Shaping a minibinder against a Clostridium site-specific integrase

We start with a helical minibinder of 89 residues that has no settled way of sitting on its target, a site-specific integrase from Clostridium, or possibly one domain of it. Every structure here is a computed model, and every binding outcome is a prediction rather than a measurement.

The target sequence: MNDKWNFEMDEKTLNIYRNLSNQIDKVFIHTRQGSIKTRHRYEDGMNHFAKFLAETFKKQNLNKIENKHLQSYVEQMQESGYSKSYITTNLSAIRYFIDVKGGDSKRLSTNKELGIEHRTKEDRIGCNKA

The starting binder: SLEEFFRELERRVRRIKNEELREDLRFGLRIYKKELEFAEENGNEDEIEFLLDDMLDFLEEQERETRDPEDRRLVREMIEIVLRFWESQ

The two are predicted to dock like this:
């Protein structure tokens, strides 16, 4: 794990993050080995979210995340200058994780409710016609 | 229809030569299919549009990263399928 925060996290936060990372590993251990880039990106997105949860909320269980955690996460990523695509992919990873663990991802806010904008139909269709 | 939409996308995925790209596309499409089916079932048109936009971002990234011209063309065809489906909505 490339984690530039390891040397700056206190021991309690690091232990929480490791516990969350173990929860993530259990979901992704059953994926096909090695070659599936999108699955690895989802795992990376989940670990990015886990660092946020550990630092900001000291959250110990990924199945108990609430919309306030998502809203705060999106706001932090927007403030940090992450692209819309990175943010929405990480949110898709979170929803995927919840569903795989037997939860209900539909209880979580939609991208629109979280304040994420998408390109309009007209912009997307006109842009690709050229 | 949503079922026909994903059938057309899967026809292109089957022709992808690079196994890694093919499996990445299959994984991504499985996620989007589940989410789109739920959004359609609930009549959530805003979520459908967000998902289609996300699909385009996903496919465009795959297109940019694909070196084989034939595979790249197939991904471009998938992009066009999404755009046509979105236009019909």
């Amino acid at each position: 794990m490339n984690d530039k925060w390891n040397f700056e996290m206190d021991e309690k936060t690091l232990n929480i993050y490791r516990n969350l990372s173990n929860q993530i590993d259990k979901v992704f251990i059953h994926t096909r080995q090695g070659s599936i880039k999108t699955r690895h990106r989802y795992e990376d997105g989940m670990n990015h979210f886990a660092k946020f949860l550990a630092e900001t909320f000291k959250k110990q269980n990924l199945n108990k995340i609430e919309n306030k955690h998502l809203q705060s996460y999106v706001e932090q990523m927007q403030e940090s200058g992450y692209s819309k695509s990175y943010i929405t992919t990480n949110l898709s990873a979170i929803r995927y994780f919840i569903d795989v663990k037997g939860g209900d991802s539909k209880r979580l806010s939609t991208n629109k409710e979280l304040g994420i904008e998408h390109r309009t139909k007209e912009d997307r269709i006109g842009c690709n016609k050229a | 229809s949503l079922e026909e939409f994903f059938r057309e996308l899967e026809r292109r995925v089957r022709r992808i030569k690079n196994e890694e790209l093919r499996e990445d596309l299959r994984f991504g499409l499985r996620i989007y299919k589940k989410e789109l089916e739920f959004a359609e079932e609930n009549g959530n048109e805003d979520e459908i549009e967000f998902l289609l936009d996300d699909m385009l971002d996903f496919l465009e990234e795959q297109e940019r990263e694909t070196r084989d011209p034939e595979d790249r063309r197939l991904v471009r065809e998938m992009i066009e399928i999404v755009l046509r489906f979105w236009e019909s909505q």

All substitutions are in the binder. Each mutant is compared with the parent, the best design so far, which at first is the starting design.

Does p.Asp24Ser + p.Glu87Leu damage binding? These acids lie in helices 2 and 4, and we cannot yet say what they touch. It does; predicted binding suffers, and the parent stays. The mutant finds no clear placement either, so contacts offer no explanation, and we cannot divide the blame between the substitutions.

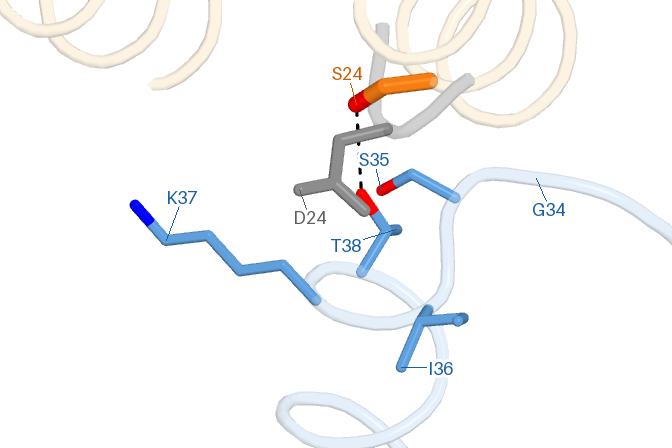
Here p.Asp24Ser appears with target residues Gly34 to Thr38, with the old side chain gray, the new one orange and the target blue, as in all close-ups. The close-ups each come from a single predicted structure, whose polar contacts are dashed; the discussion ignores those that don't recur across predictions.

Is p.Leu56Ile + p.Gln62Ile, at two helix 3 positions with no known partners, harmful or helpful? Neither, apparently: predicted binding is about the same, and we keep the parent. In the mutant, Ile56 rests against the target's Arg124, while Ile62 makes no lasting contact. Exchanging leucine for its isomer preserves size and hydrophobicity, which may be why it matters little.

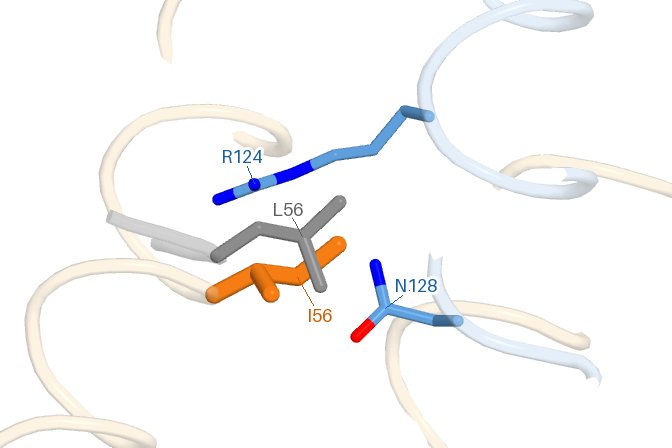
The substitution p.Leu56Ile is shown with the target's Arg124 and Asn128.

Now consider p.Asp53Leu, also in helix 3 and also without assigned contacts. Is it worth making? Probably not; binding is predicted to fall, so Asp53 stays. The mutant's position remains uncertain, and we can only suspect that a carboxylate suits this lysine- and arginine-rich target better than a hydrocarbon does here.

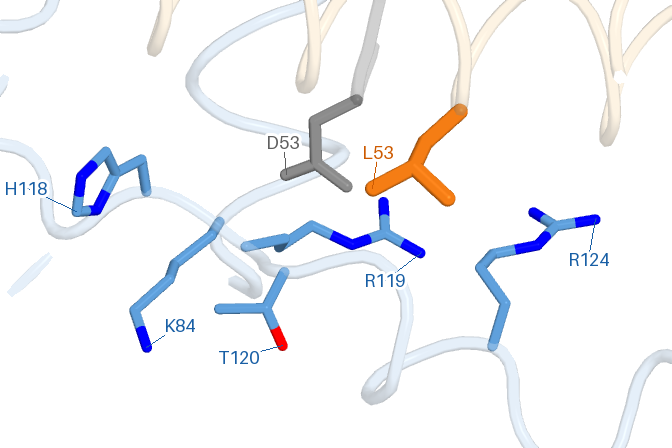
The target's Lys84, His118, Arg119, Thr120 and Arg124 are drawn around p.Asp53Leu.

Does binding survive p.Glu61Gly, which strips the side chain from a helix 3 residue whose partners are unknown? Yes, it is predicted to be about unchanged, and the parent remains. The mutant still has no dependable placement. Glycine usually destabilizes a helix, but no clear cost shows here.

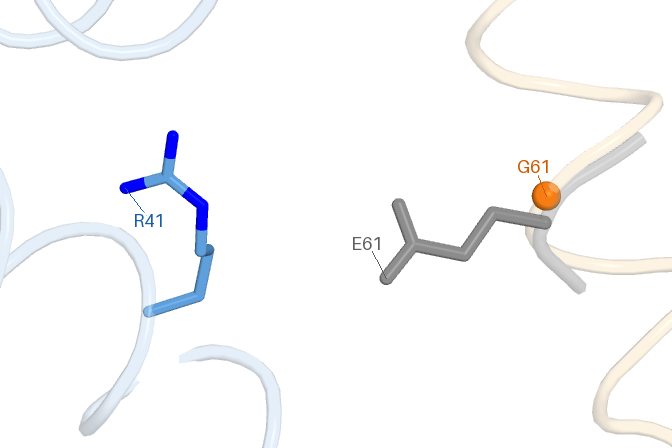
This view shows p.Glu61Gly with the target's Arg41.

How is the favourability of binding affected by p.Glu87Asp, in helix 4, where we likewise have no contacts to go on? It is essentially unaffected in the prediction, so Glu87 stays. The complex is still unresolved, though keeping the charge while losing one methylene is plausibly too mild a change to register.

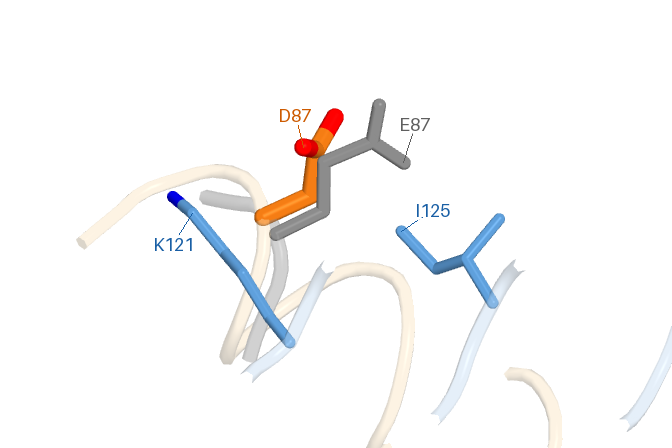
The substitution p.Glu87Asp appears with the target's Lys121 and Ile125.

Does p.Asp57Ala, which removes another helix 3 acid of undetermined contacts, raise binding? It doesn't; it lowers predicted binding and is dropped. There is no reliable complex to inspect. Since alanine is comfortable in helices, the missing carboxylate is a likelier cause than a damaged fold.

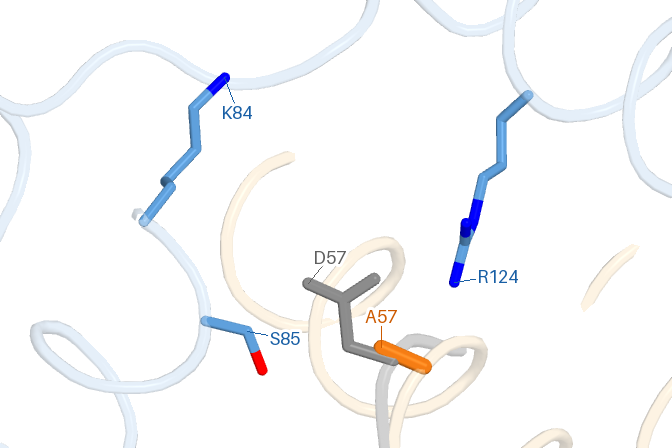
The target's Lys84, Ser85 and Arg124 are drawn with p.Asp57Ala.

Does p.Phe38Asp + p.Leu83Lys hurt binding? It puts charges in place of hydrophobic residues in helices 2 and 4, neither with a defined partner. It doesn't; predicted binding improves, and this mutant becomes the parent. The binder now takes a definite position, with Lys83 against the target's Ile125 and Asp38 against the target's Lys106, although the like charge of the target's Asp99 is close by. An acid may suit the neighbouring lysine, and the long stem of Lys83 can still cover a hydrophobic group, but neither substitution can claim the gain alone.

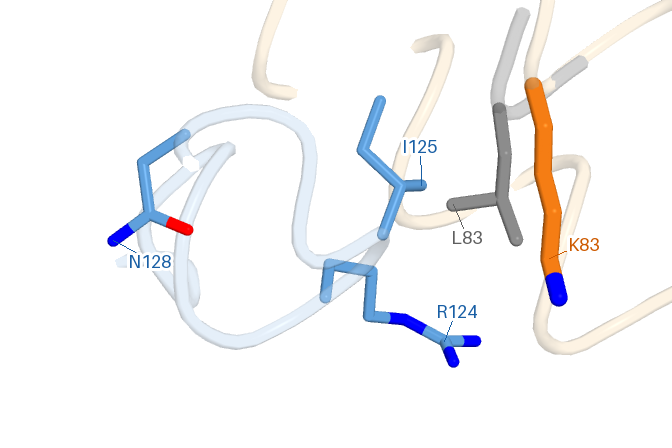
This view shows p.Leu83Lys with the target's Arg124, Ile125 and Asn128.

Is p.Phe27His + p.Glu87Gly harmful or helpful? In the new parent, Phe27 of helix 2 nestles among the target's Thr38, Arg39, Tyr42 and Tyr96, while Glu87 touches the target's Cys127. Very harmful, apparently: predicted binding drops sharply, and the pair is discarded. The binder loses its defined position. Histidine, smaller and more polar, probably fills the tyrosine-lined patch poorly, though glycine may also loosen helix 4.

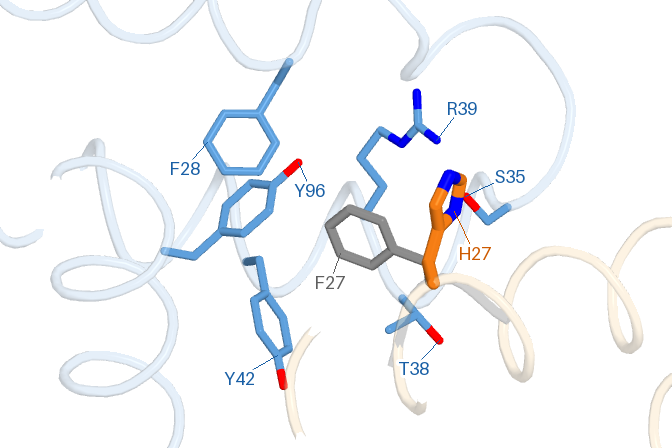
Laid onto the parent's pose, p.Phe27His is shown with target residues including Thr38, Arg39, Tyr42 and Tyr96.

One turn along helix 2, the binder's Ile31 leans on the target's Tyr42 and Tyr96. Is p.Ile31Val worth it? Not for binding; little change is expected, and the parent stays. Valine reaches both tyrosines, although the binder's Glu87 slips away from the target's Cys127. The extra methyl group of isoleucine seems to contribute little.

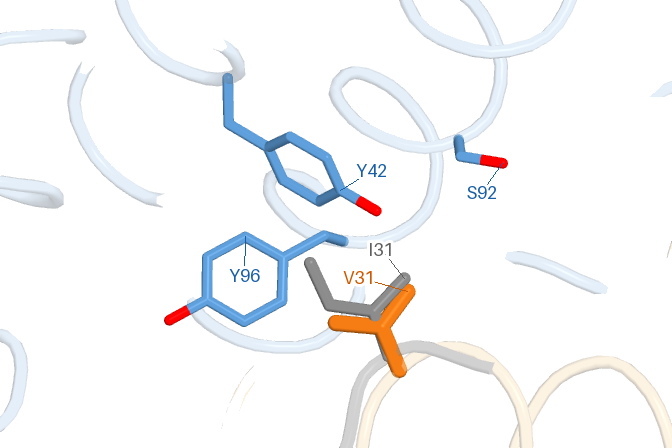
The substitution p.Ile31Val appears with the target's Tyr42, Ser92 and Tyr96.

Does binding survive p.Glu23Leu + p.Lys34Val intact? Both sit in helix 2, where Glu23 has no consistent partner and Lys34 forms a salt bridge with the target's Asp99. No, it is predicted to weaken greatly, and neither is kept. The mutant cannot be placed reliably. Valine cannot replace the salt bridge, which is a plausible cause, but the leucine could share responsibility.

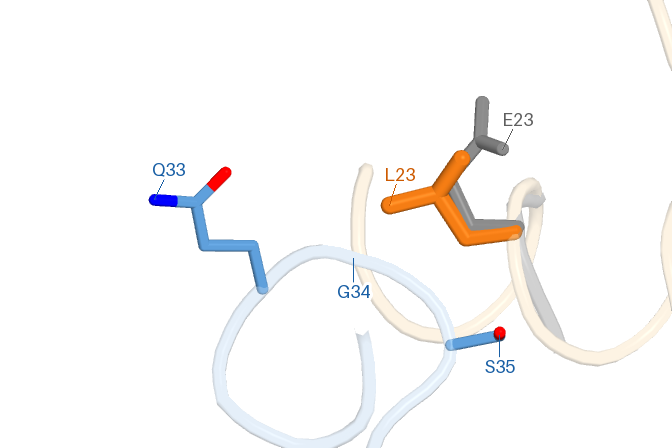
Laid onto the parent's pose, p.Glu23Leu is shown with the target's Gln33, Gly34 and Ser35.

What does p.Asp24Tyr + p.Leu56Glu do to the favourability of binding? The binder's Asp24 lies against the target's Lys37 and Thr38, hydrogen bonding to their backbone and to the threonine side chain, while Leu56 rests on the target's Arg124. Computed favourability goes down, so the parent stands. Again no clear arrangement emerges. A bulky tyrosine probably cannot reproduce the close hydrogen bonding of aspartate, which would also fit the earlier loss involving serine, but both mutants carry a second substitution.

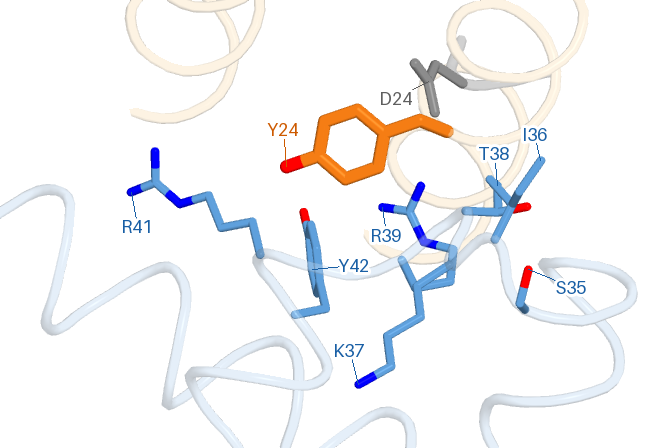
This view shows p.Asp24Tyr with target residues including Ser35, Lys37, Thr38 and Tyr42.

Does p.Phe50Ser raise binding? This helix 3 phenylalanine spreads across the target's Lys84, Thr88, Asn111, Ile116, Glu117 and His118. It does, according to the prediction, and Ser50 joins the parent. Serine touches only the target's His118. Elsewhere, the binder's Asp24 trades its bonds to the backbone of target Lys37 and Thr38 for bonds to the backbone and side chain of target Ser35, and Phe27 gains the target's Gln33. Perhaps the ring crowds a largely polar surface, and removing it lets the binder settle. A residue can touch a great deal without helping.

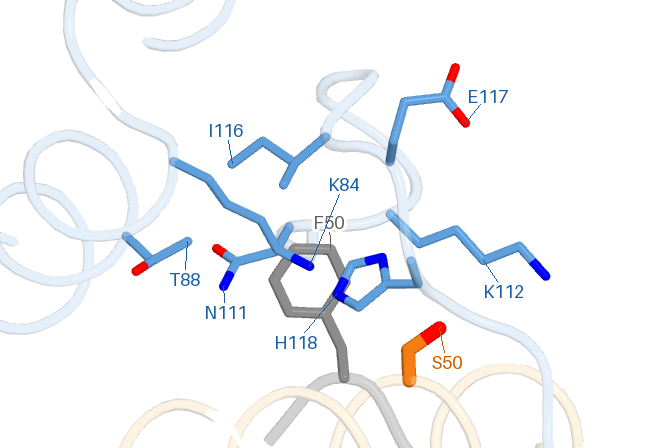
The substitution p.Phe50Ser appears with target residues including Lys84, Asn111, Lys112 and His118.

Does p.Ile31Pro damage binding? In the current parent, this helix 2 isoleucine touches just the target's Tyr42. It doesn't; predicted binding improves greatly, and we have a new parent. Pro31 has no persistent contact with the target, but the binder's Asp38 now forms a salt bridge with target Lys106, and Ser50 reaches target Lys112. Proline often bends or breaks a helix. Since valine makes little difference in an earlier parent, a change in backbone shape seems a likelier explanation than a smaller side chain.

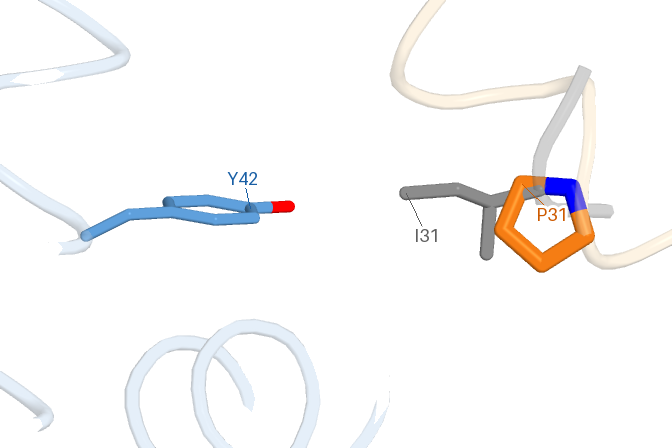
The target's Tyr42 is drawn with p.Ile31Pro.

Is p.Asp54Glu + p.Asp57Glu harmful or helpful? On helix 3, Asp54 hydrogen bonds to the target's Asn111 and His118, and Asp57 forms salt bridges with the target's Lys84 and Arg124. Harmful, apparently, with a large predicted loss, so both aspartates stay. Glu54 keeps target Asn111 but loses His118, and Glu57 pairs with target Lys84 and Arg119, leaving Arg124. The backbone of the binder's Asp53 also loses its hydrogen bond to that arginine, while Asp46 picks up the target's Lys112. The charges are unchanged, which suggests that this network depends on side-chain length.

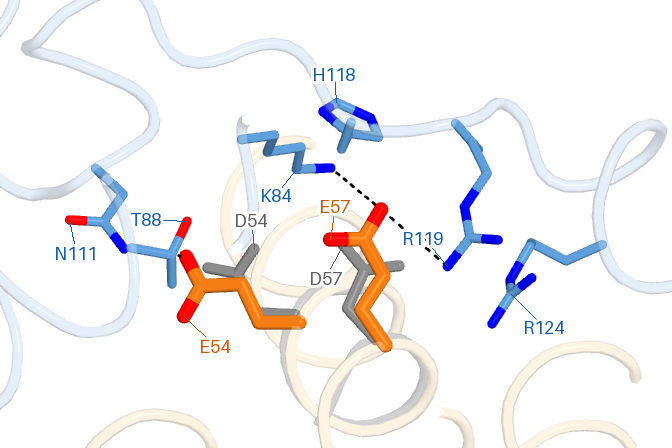
This view shows p.Asp54Glu + p.Asp57Glu with target residues including Lys84, Asn111, His118, Arg119 and Arg124.

Would p.Glu23Ala + p.Glu35Gln be worthwhile? In helix 2, Glu23 by now lies against the target's Gly34 and hydrogen bonds to its backbone, while Glu35 only grazes the target's Lys106. Probably, yes. A gain in binding is predicted, and both pass into the parent. Ala23 still touches target Gly34, Gln35 has no regular partner, and the binder's Asp46 gains contact with target Lys112. A small, helix-friendly alanine may fit well against the target's loop, though we cannot separate its effect from the glutamine's.

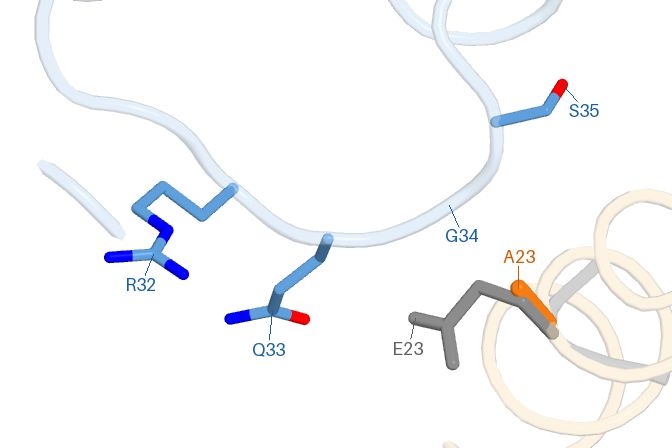
The substitution p.Glu23Ala appears with target residues Arg32 to Ser35.

Does binding come through p.Asp46Glu + p.Leu56His intact? These helix 3 residues rest on the target's Lys112 and Arg124, respectively. No, modelled binding weakens severely, and the parent is retained. Both new side chains keep those partners, but the binder's Trp86 loses the target's Thr120. That hardly explains so large a fall. Position 56 may prefer an aliphatic residue, since the mutant with isoleucine holds level and those with glutamate or histidine do not, but none tests it alone.

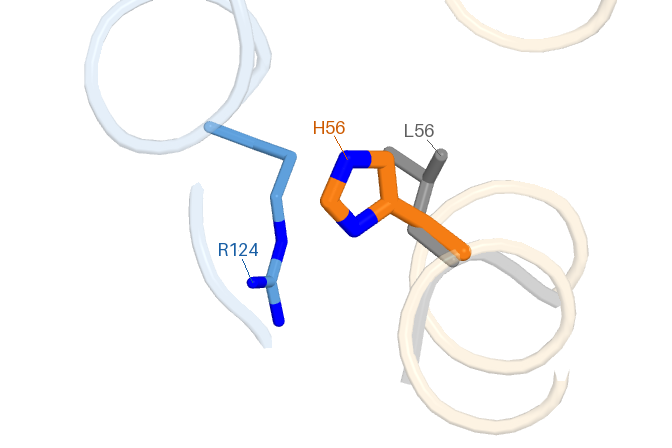
The target's Arg124 is drawn with p.Leu56His.

The best design overall therefore carries p.Glu23Ala + p.Ile31Pro + p.Glu35Gln + p.Phe38Asp + p.Phe50Ser + p.Leu83Lys. It has a well-defined modelled interface and is predicted to bind far better than the start.

Its sequence: SLEEFFRELERRVRRIKNEELRADLRFGLRPYKKQLEDAEENGNEDEIESLLDDMLDFLEEQERETRDPEDRRLVREMIEIVKRFWESQ

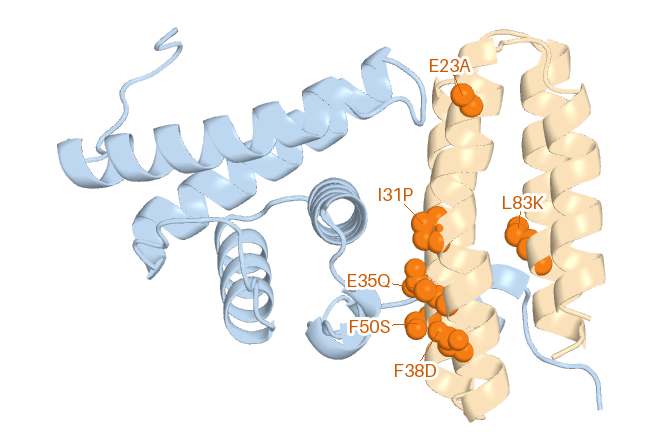
The whole final complex shows the target in pale blue and the binder in pale orange, with side chains that differ from the start as orange spheres.

So what does this target want from a binder? The predictions favour short acids along helix 3: Asp53 and Asp57 to pair with the target's Lys84 and Arg124, and Asp54 to hydrogen bond with its Asn111 and His118. The binder's acidic Glu60 and aliphatic Leu56 also attend that arginine, and a small polar residue suits position 50. On helix 2, the favoured arrangement has aromatic Phe27 against the target's Tyr42 and Tyr96, Asp24 bonding to its Ser35 and Thr38, and Asp38 pairing with its Lys106. Proline at position 31 appears to help indirectly, a benefit that may be peculiar to this scaffold. On helix 4, the broad ring of Trp86 covers the target's Thr120, Lys121, Arg124 and Ile125, with the long side chains of Lys83 and Glu87 also meeting that isoleucine.

The predictions argue against making binder positions 53 or 57 nonpolar, or keeping a bulky ring at 50. Less certainly, because the evidence comes from paired substitutions, they discourage lengthening the acids at 54 and 57, putting a polar residue at 56, and replacing the binder's Asp24, Phe27 or Lys34.